The surface covered by this binder was one face of a β-sheet, together with its neighbouring loops, on the small ribosomal subunit protein bS6 from Eubacteriales. It offered a mixture of aliphatic side chains, tyrosines, lysines and arginines. The binder, a helical miniprotein of 78 residues, laid its first and third helices across it. Every structure and outcome described here came from computation, and none from experiment.

Target sequence: MANQYQLITVLNPANGEEAVNSLIESIKSKIESGATIDALDNLGTKHLAYEINDQREGLYLKVVYTADSEFPKEIERVLNITDGVLRYLTVRVSE

Starting binder sequence: SEKKKLKILLKEAIKKFKKGEDKATKEERKRFKKLMKIVRKLLKGDDEDDEELLEEIEEYIEELLFIVLEVFFRPYIQ

Each mutant was made from the current lead, initially this starting design, and compared with it.

The first mutant carried Glu70Tyr, in helix 3. The glutamate had hydrogen-bonded to the backbone of target Ala49, while its own backbone bonded to target Tyr50. The mutant's predicted grip on the target was far looser than before. It could not be placed reliably, so its contacts were unknown, but a bulky ring plausibly fitted poorly so close to the target loop.

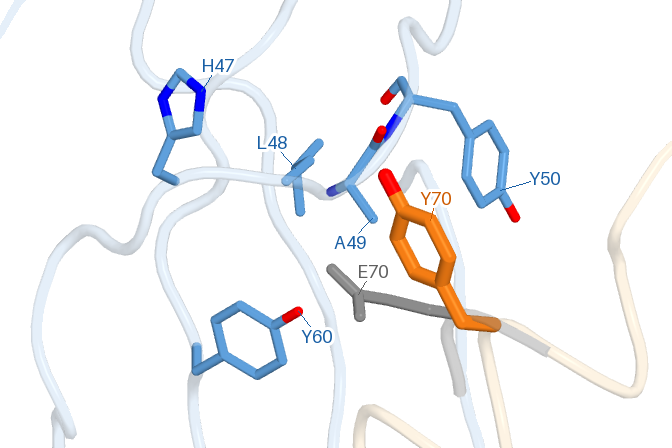
Glu70Tyr is laid onto the earlier design's pose near target Leu48, Ala49 and Tyr50, with the old side chain gray, the new one orange and target residues blue. Each close-up shows one of several predicted models, with close polar atoms joined by dashes; the text goes by what most predictions agree on, which may be fewer bonds.

Leu9Ser and Leu69Phe changed both contacting helices. Leu9 had rested on target Gln6, Val91 and Val93, and Leu69 on target Ile8, Tyr60, Tyr88 and Leu89. Put simply, the pair was predicted to make the binder stick much less tightly. No dependable complex emerged. Serine may have removed useful hydrophobic surface, or phenylalanine may have crowded the sheet.

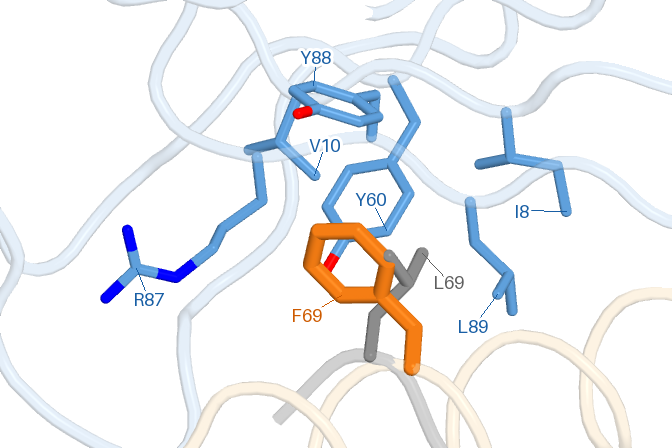
Leu69Phe is shown among target Ile8, Tyr60, Tyr88 and Leu89.

Glu62Phe and Phe66Val lay a turn apart on helix 3. Binder Glu62 had touched target Leu43 and formed a salt bridge with target Lys62, while Phe66 had covered target Leu43, Lys46 and Tyr60. On this prediction, the substitutions would make binding weaker. The new Phe62 reached target Ile8, Leu43 and Tyr60, but Val66 only grazed Tyr60, and binder Leu69 lost that tyrosine. A ring gained on one turn apparently did not replace a ring lost on the next, although either change could have caused the decline.

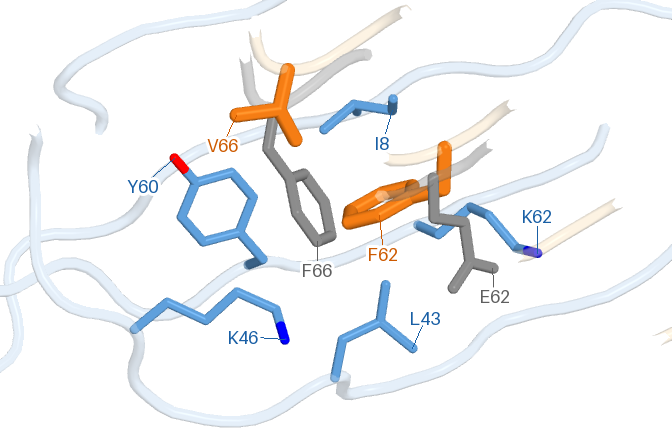
Glu62Phe and Phe66Val are shown with target Ile8, Leu43, Lys46, Tyr60 and Lys62.

The next mutant combined Leu65Ala in helix 3 with Pro75Glu in the following loop. Leu65 had contacted target Ile8, and Pro75 had lain against target Tyr50. Binding was expected to fall steeply relative to the current lead, and the binder's position was left uncertain. Alanine shortens a hydrophobic contact, while glutamate puts a flexible, charged residue in place of a rigid ring, and either might have been costly.

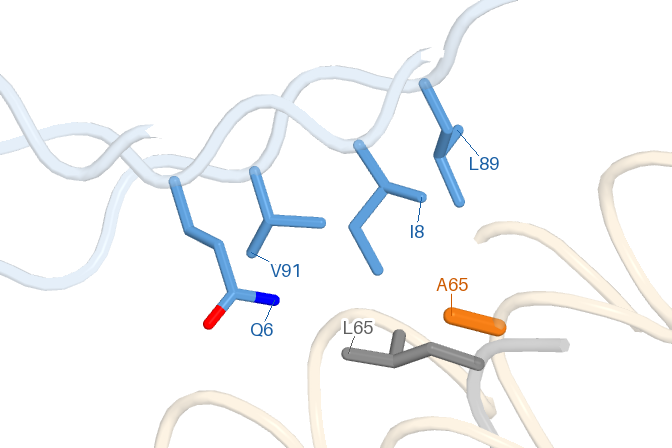
Leu65Ala is shown facing target Gln6, Ile8, Leu89 and Val91.

Leu65Ala was also paired with Phe66Trp, altering the leucine on target Ile8 and the ring on target Leu43, Lys46 and Tyr60. This combination tended to worsen computed binding greatly, again without a trustworthy bound structure. The shared alanine became a suspect, but it was never tested alone, and tryptophan might itself have been too large.

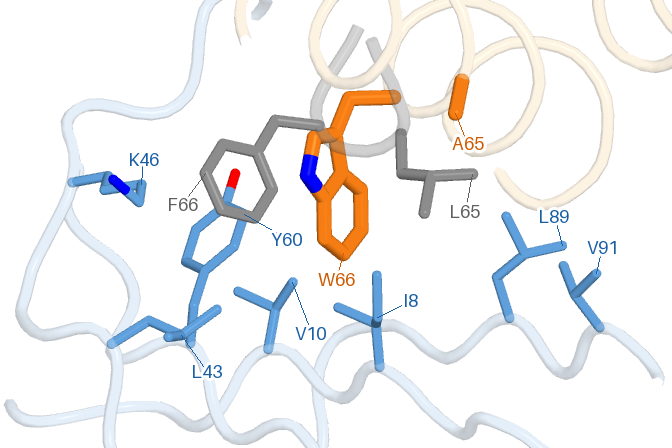
Phe66Trp and Leu65Ala are shown with target Ile8, Leu43, Lys46, Tyr60 and Leu89.

Leu9Arg replaced the helix 1 leucine on target Gln6, Val91 and Val93, and Val68Ile enlarged a helix 3 residue that just brushed target Leu89. Under these substitutions, predicted affinity moved downward. Ile68 now sat against Leu89. Arg9 kept Val93 and hydrogen-bonded to Gln6, but it lost Val91 and approached target Lys62. Repulsion between those positive charges may have outweighed the added contacts.

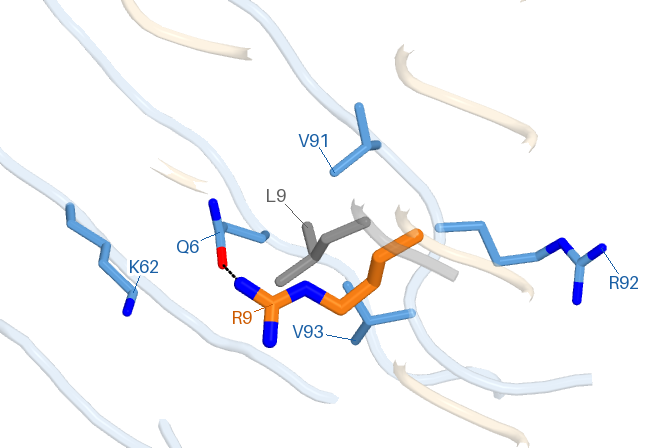
Leu9Arg is shown near target Gln6, Lys62, Val91 and Val93.

Glu62Phe and Glu70Asp changed two acidic residues of helix 3, the former engaged with target Leu43 and Lys62, the latter with target Ala49 and Tyr50. This mutant's modelled grip was far looser than the current lead's. With no reliable arrangement to inspect, the loss could not be assigned to either the new ring or the shortened acid.

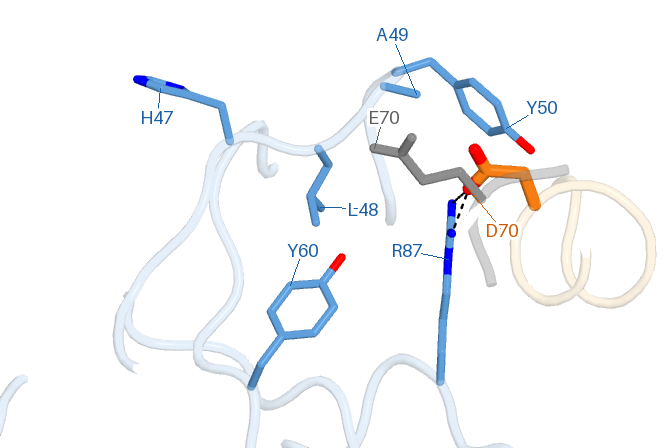
Glu70Asp is shown beside target Ala49, Tyr50, Tyr60 and Arg87.

Glu58Tyr and Phe73Leu sat at opposite ends of the contacting stretch of helix 3. Glu58 had formed a salt bridge with target Lys62, and Phe73 had leaned on target Arg87. In short, the mutant was predicted to stick far less tightly. Its contacts could not be established. Loss of the charge pair was one possible cause, and loss of a flat aromatic face against the arginine was another.

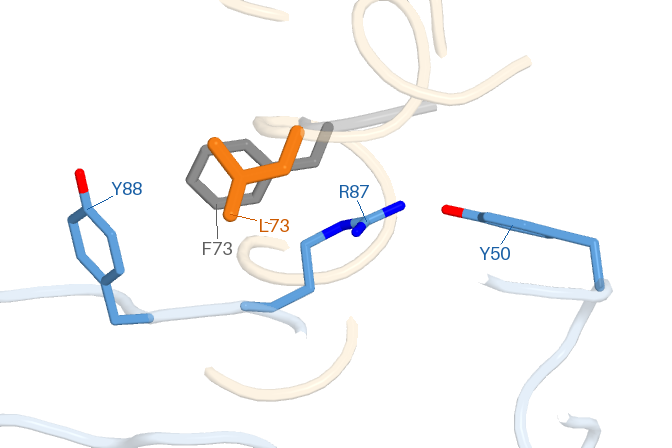
Phe73Leu is shown with target Tyr50, Arg87 and Tyr88.

Ile8Leu and Leu65Met came next. Binder Ile8, in helix 1, had touched target Val93, while Leu65 had touched the target's own Ile8. On this prediction, the pair would make binding about the same, so the current lead stayed. Binder Leu8 kept Val93 and added target Ser94, and Met65 still met target Ile8. Both sites seemed to accept another hydrophobic residue of similar size.

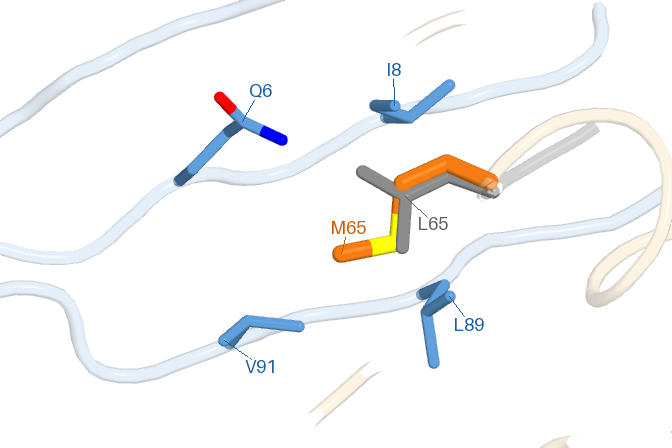
Leu65Met is shown facing target Gln6, Ile8, Leu89 and Val91.

Lys16Glu reversed the charge of a helix 1 residue lying against target Leu89. With this substitution, binding was expected to decrease relative to the current lead. Glu16 still touched Leu89, and binder Tyr76 gained a contact with target Leu86, so the contacts did not explain the result. A negative charge may have been unwelcome beside a hydrophobic patch and a turn away from binder Glu12.

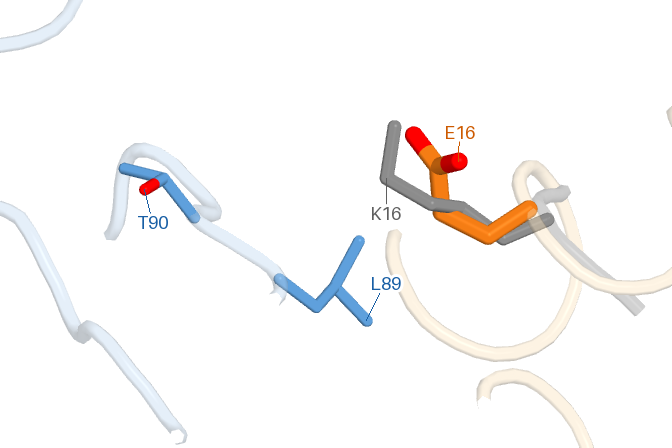
Lys16Glu is shown beside target Leu89 and Thr90.

Phe73Trp enlarged the helix 3 ring that rested on target Arg87. This substitution tended to improve predicted binding, and the mutant became the current lead. Trp73 retained Arg87, reached target Tyr88 and hydrogen-bonded to its backbone. Packing shifted elsewhere too: binder Phe66 gained target Ile8, binder Leu69 traded target Tyr60 for Val10, and binder Leu9 lost target Gln6 and Val91. The likely advantage was the indole, which offers both a broader surface and an NH donor that phenylalanine lacks.

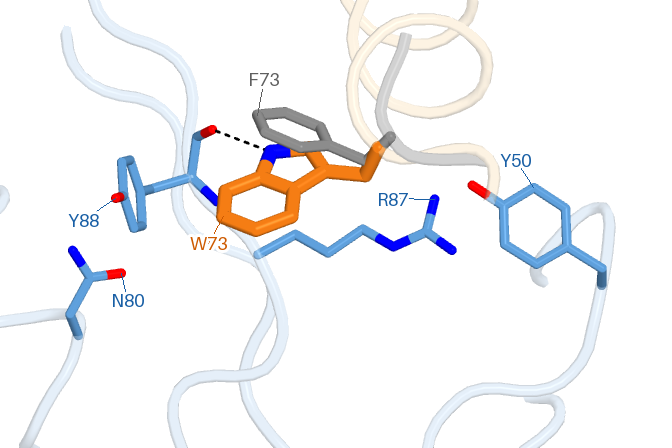
Phe73Trp is shown with target Tyr50, Asn80, Arg87 and Tyr88.

Glu12Arg and Glu70Asp were made on that background. Glu12, in helix 1, had touched target Val91. Glu70 had lain against target Ala49, hydrogen-bonding to its backbone and, through its own backbone, to target Tyr50. Under this pair, computed affinity moved upward, and both substitutions joined the current lead. Arg12 lay along target Val91 and Arg92 and bonded to the backbones of Arg92 and Ser94, despite the like charge nearby. Asp70 lost the hydrogen bond to Ala49 but kept its other contacts. Arginine's reach and donor groups offered a plausible explanation, though neither substitution was isolated. Since aspartate was acceptable here, suspicion for the earlier Glu62Phe and Glu70Asp result shifted toward the phenylalanine.

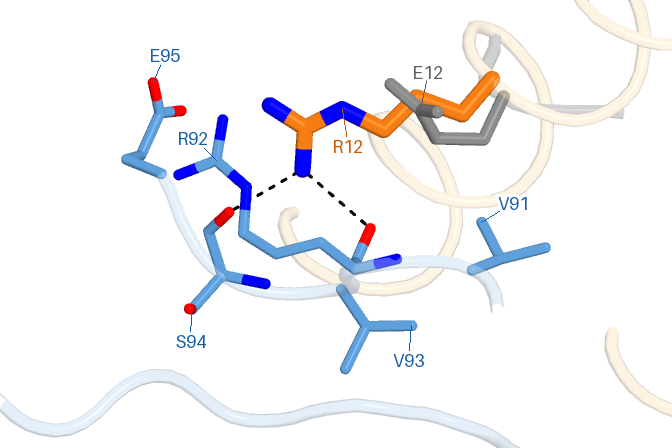
Glu12Arg is shown along target Val91, Arg92, Val93 and Ser94.

Lys16Leu was then combined with Phe72Leu. Lys16 had by now been contacting target Leu89 and Val91 and bonding to the backbone of target Thr90, whereas Phe72, in helix 3, had no consistent partner on the target. The mutant's predicted grip was tighter than before, and it became the current lead. Both leucines only skimmed Leu89, with Leu16 also just reaching Val91. Binder Glu62 picked up target Leu43, and binder Leu69 lost target Val10. These contacts did not account for the gain, which might have reflected how the binder's helices settled together.

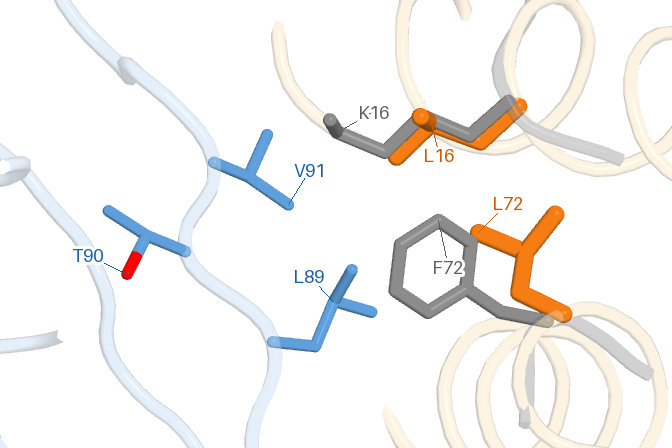
Lys16Leu and Phe72Leu are shown near target Leu89, Thr90 and Val91.

Another mutant joined Glu62Phe to Leu69Met. Glu62 had touched target Leu43 and paired with target Lys62, and Leu69 had nestled among target Ile8, Arg87, Tyr88 and Leu89. Put simply, the modelled binder stuck much less tightly. Phe62 touched only Lys62, and Met69 exchanged Tyr88 for target Val10. Binder Phe66 also lost Leu43, Asp70 lost target Ala49, and binder Arg74 lost its backbone bond to target Tyr50. Such scattered losses suggested that the seating of helix 3 had been disturbed.

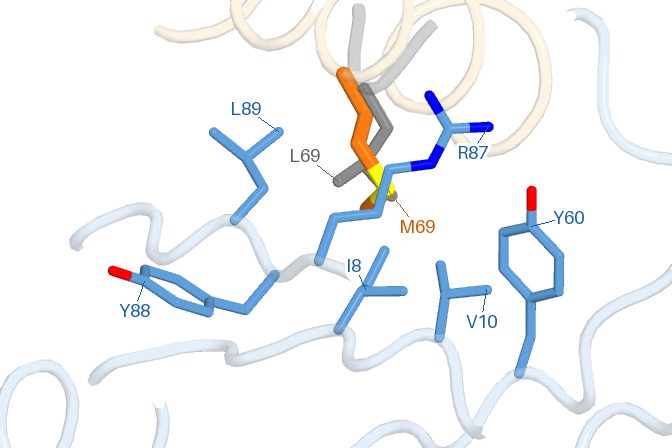
Leu69Met is shown among target Ile8, Val10, Arg87, Tyr88 and Leu89.

Glu62Met, on its own, replaced the same glutamate beside target Leu43 and Lys62. On this prediction, it would make little difference to binding, and it was not kept. Met62 lay against target Ile8 and Lys62, while binder Leu65 lost target Leu89. The salt bridge therefore appeared replaceable, perhaps because a flexible chain could compensate through hydrophobic packing.

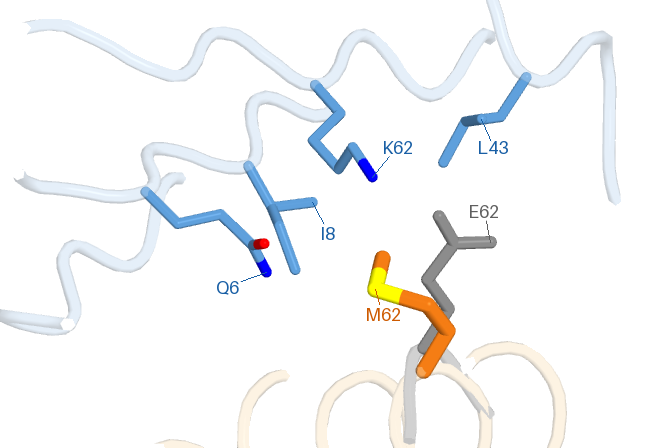
Glu62Met is shown with target Gln6, Ile8, Leu43 and Lys62.

Arg12Trp and Glu62Ile exchanged charged residues for hydrophobic ones. Arg12 had run along target Val91 and Arg92, bonding to the latter's backbone, and Glu62 had engaged target Leu43 and Lys62. Binding was expected to drop sharply relative to the current lead. No well-defined complex resulted. Tryptophan may have been unable to reproduce arginine's backbone bonding, or β-branched isoleucine may have fitted its helical site poorly.

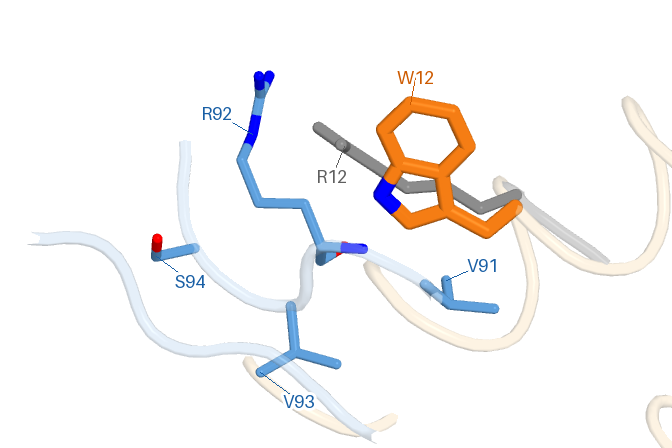
Arg12Trp is laid onto the earlier design's pose beside target Val91, Arg92, Val93 and Ser94.

Glu62Tyr placed a polar ring where the glutamate had met target Leu43 and Lys62. This substitution tended to worsen computed binding. Tyr62 still touched both residues, with a hydrogen bond to Lys62 replacing the salt bridge. Because methionine had given up the charge without evident cost, the ring's bulk or rigidity was the likelier problem, in keeping with every mutant containing Phe62.

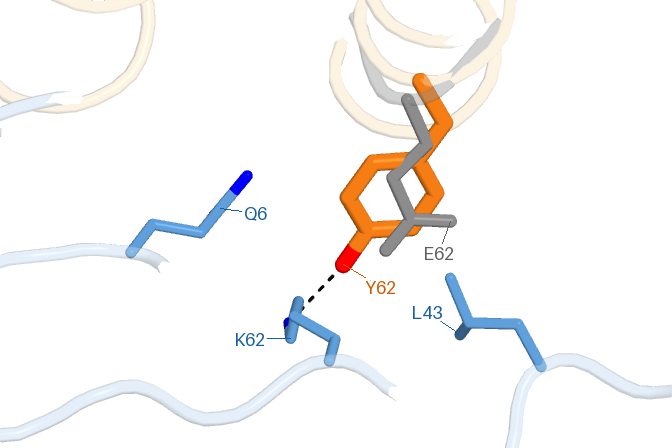
Glu62Tyr is shown with target Gln6, Leu43 and Lys62.

Leu65Ile and Leu69Met altered adjacent turns of helix 3. Leu65 had contacted target Ile8 and Leu89, and Leu69 had touched those along with target Arg87 and Tyr88. Under these substitutions, predicted affinity hardly moved, and the current lead was retained. Met69 preserved the leucine's partners. Ile65 kept only target Ile8, while binder Leu16 settled onto Leu89. Methionine thus seemed tolerable at position 69, which pointed toward Phe62 as the trouble in their earlier pairing.

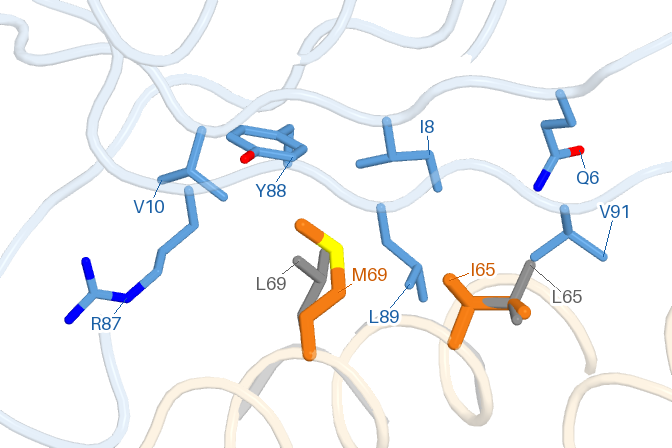
Leu69Met and Leu65Ile are shown over target Ile8, Arg87, Tyr88 and Leu89.

Leu16Gly and Leu69Tyr changed a leucine in light contact with target Leu89 and Val91, and another seated among target Ile8, Arg87, Tyr88 and Leu89. The mutant's predicted grip was far looser than before, and its placement was unresolved. Glycine may have destabilized helix 1, or tyrosine may have overfilled a site where phenylalanine had also accompanied a large loss.

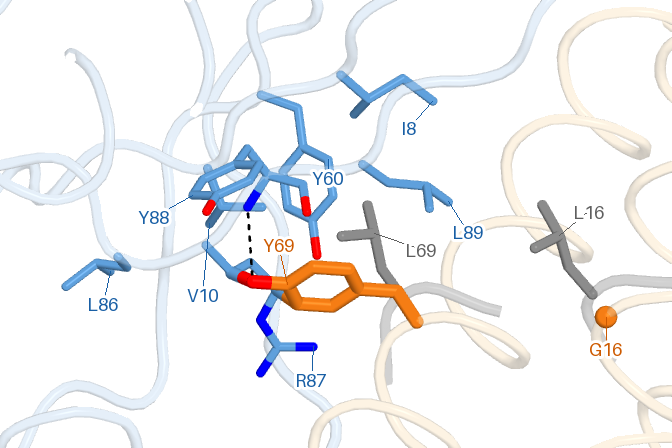
Leu69Tyr and Leu16Gly are shown with target Ile8, Val10, Tyr60, Tyr88 and Leu89.

The best design overall carried Glu12Arg, Lys16Leu, Glu70Asp, Phe72Leu and Phe73Trp. It was predicted to bind far better than the starting design, and its interface was modelled with confidence.

Final binder sequence: SEKKKLKILLKRAIKLFKKGEDKATKEERKRFKKLMKIVRKLLKGDDEDDEELLEEIEEYIEELLFIVLDVLWRPYIQ

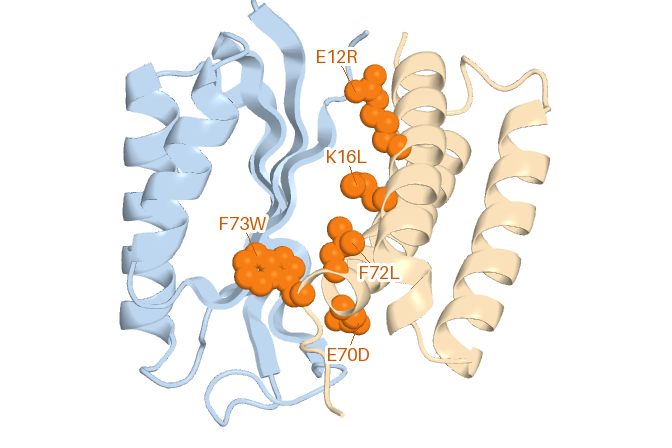
The whole final complex is shown with the target pale blue, the binder pale orange and the side chains that differ from the start as orange spheres.

Taken together, the predictions favored a hydrophobic stripe on helix 3 covering target Ile8, Leu43, Tyr60 and Leu89. Binder positions 65 and 69 suited medium-sized, nonaromatic side chains such as leucine or methionine, and position 66 did best with its phenylalanine. On helix 1, aliphatic residues at 8 and 9 covered the region around target Val93. Binder Glu58 and Glu62 paired with target Lys62, although methionine served about equally at 62.

Around that core, the predictions favored side chains able to hydrogen-bond to the target's backbone. Tryptophan at 73, against target Arg87 and Tyr88, had the clearest support because it was tested alone. Arginine at 12 with aspartate at 70 was favored as a pair, as were leucines at 16 and 72. Binder Asp70, Arg74 and Pro75 held the loop around target Tyr50.

The predictions argued against aromatic rings at binder position 62, tyrosine at 70 and glutamate at 16. With less certainty, since these changes came only in pairs, they also argued against rings at 69, shrinking 65 or 66, and serine or arginine at 9. What they favored was a core of closely sized hydrophobic side chains, bordered by hydrogen bonds to the target's exposed backbone.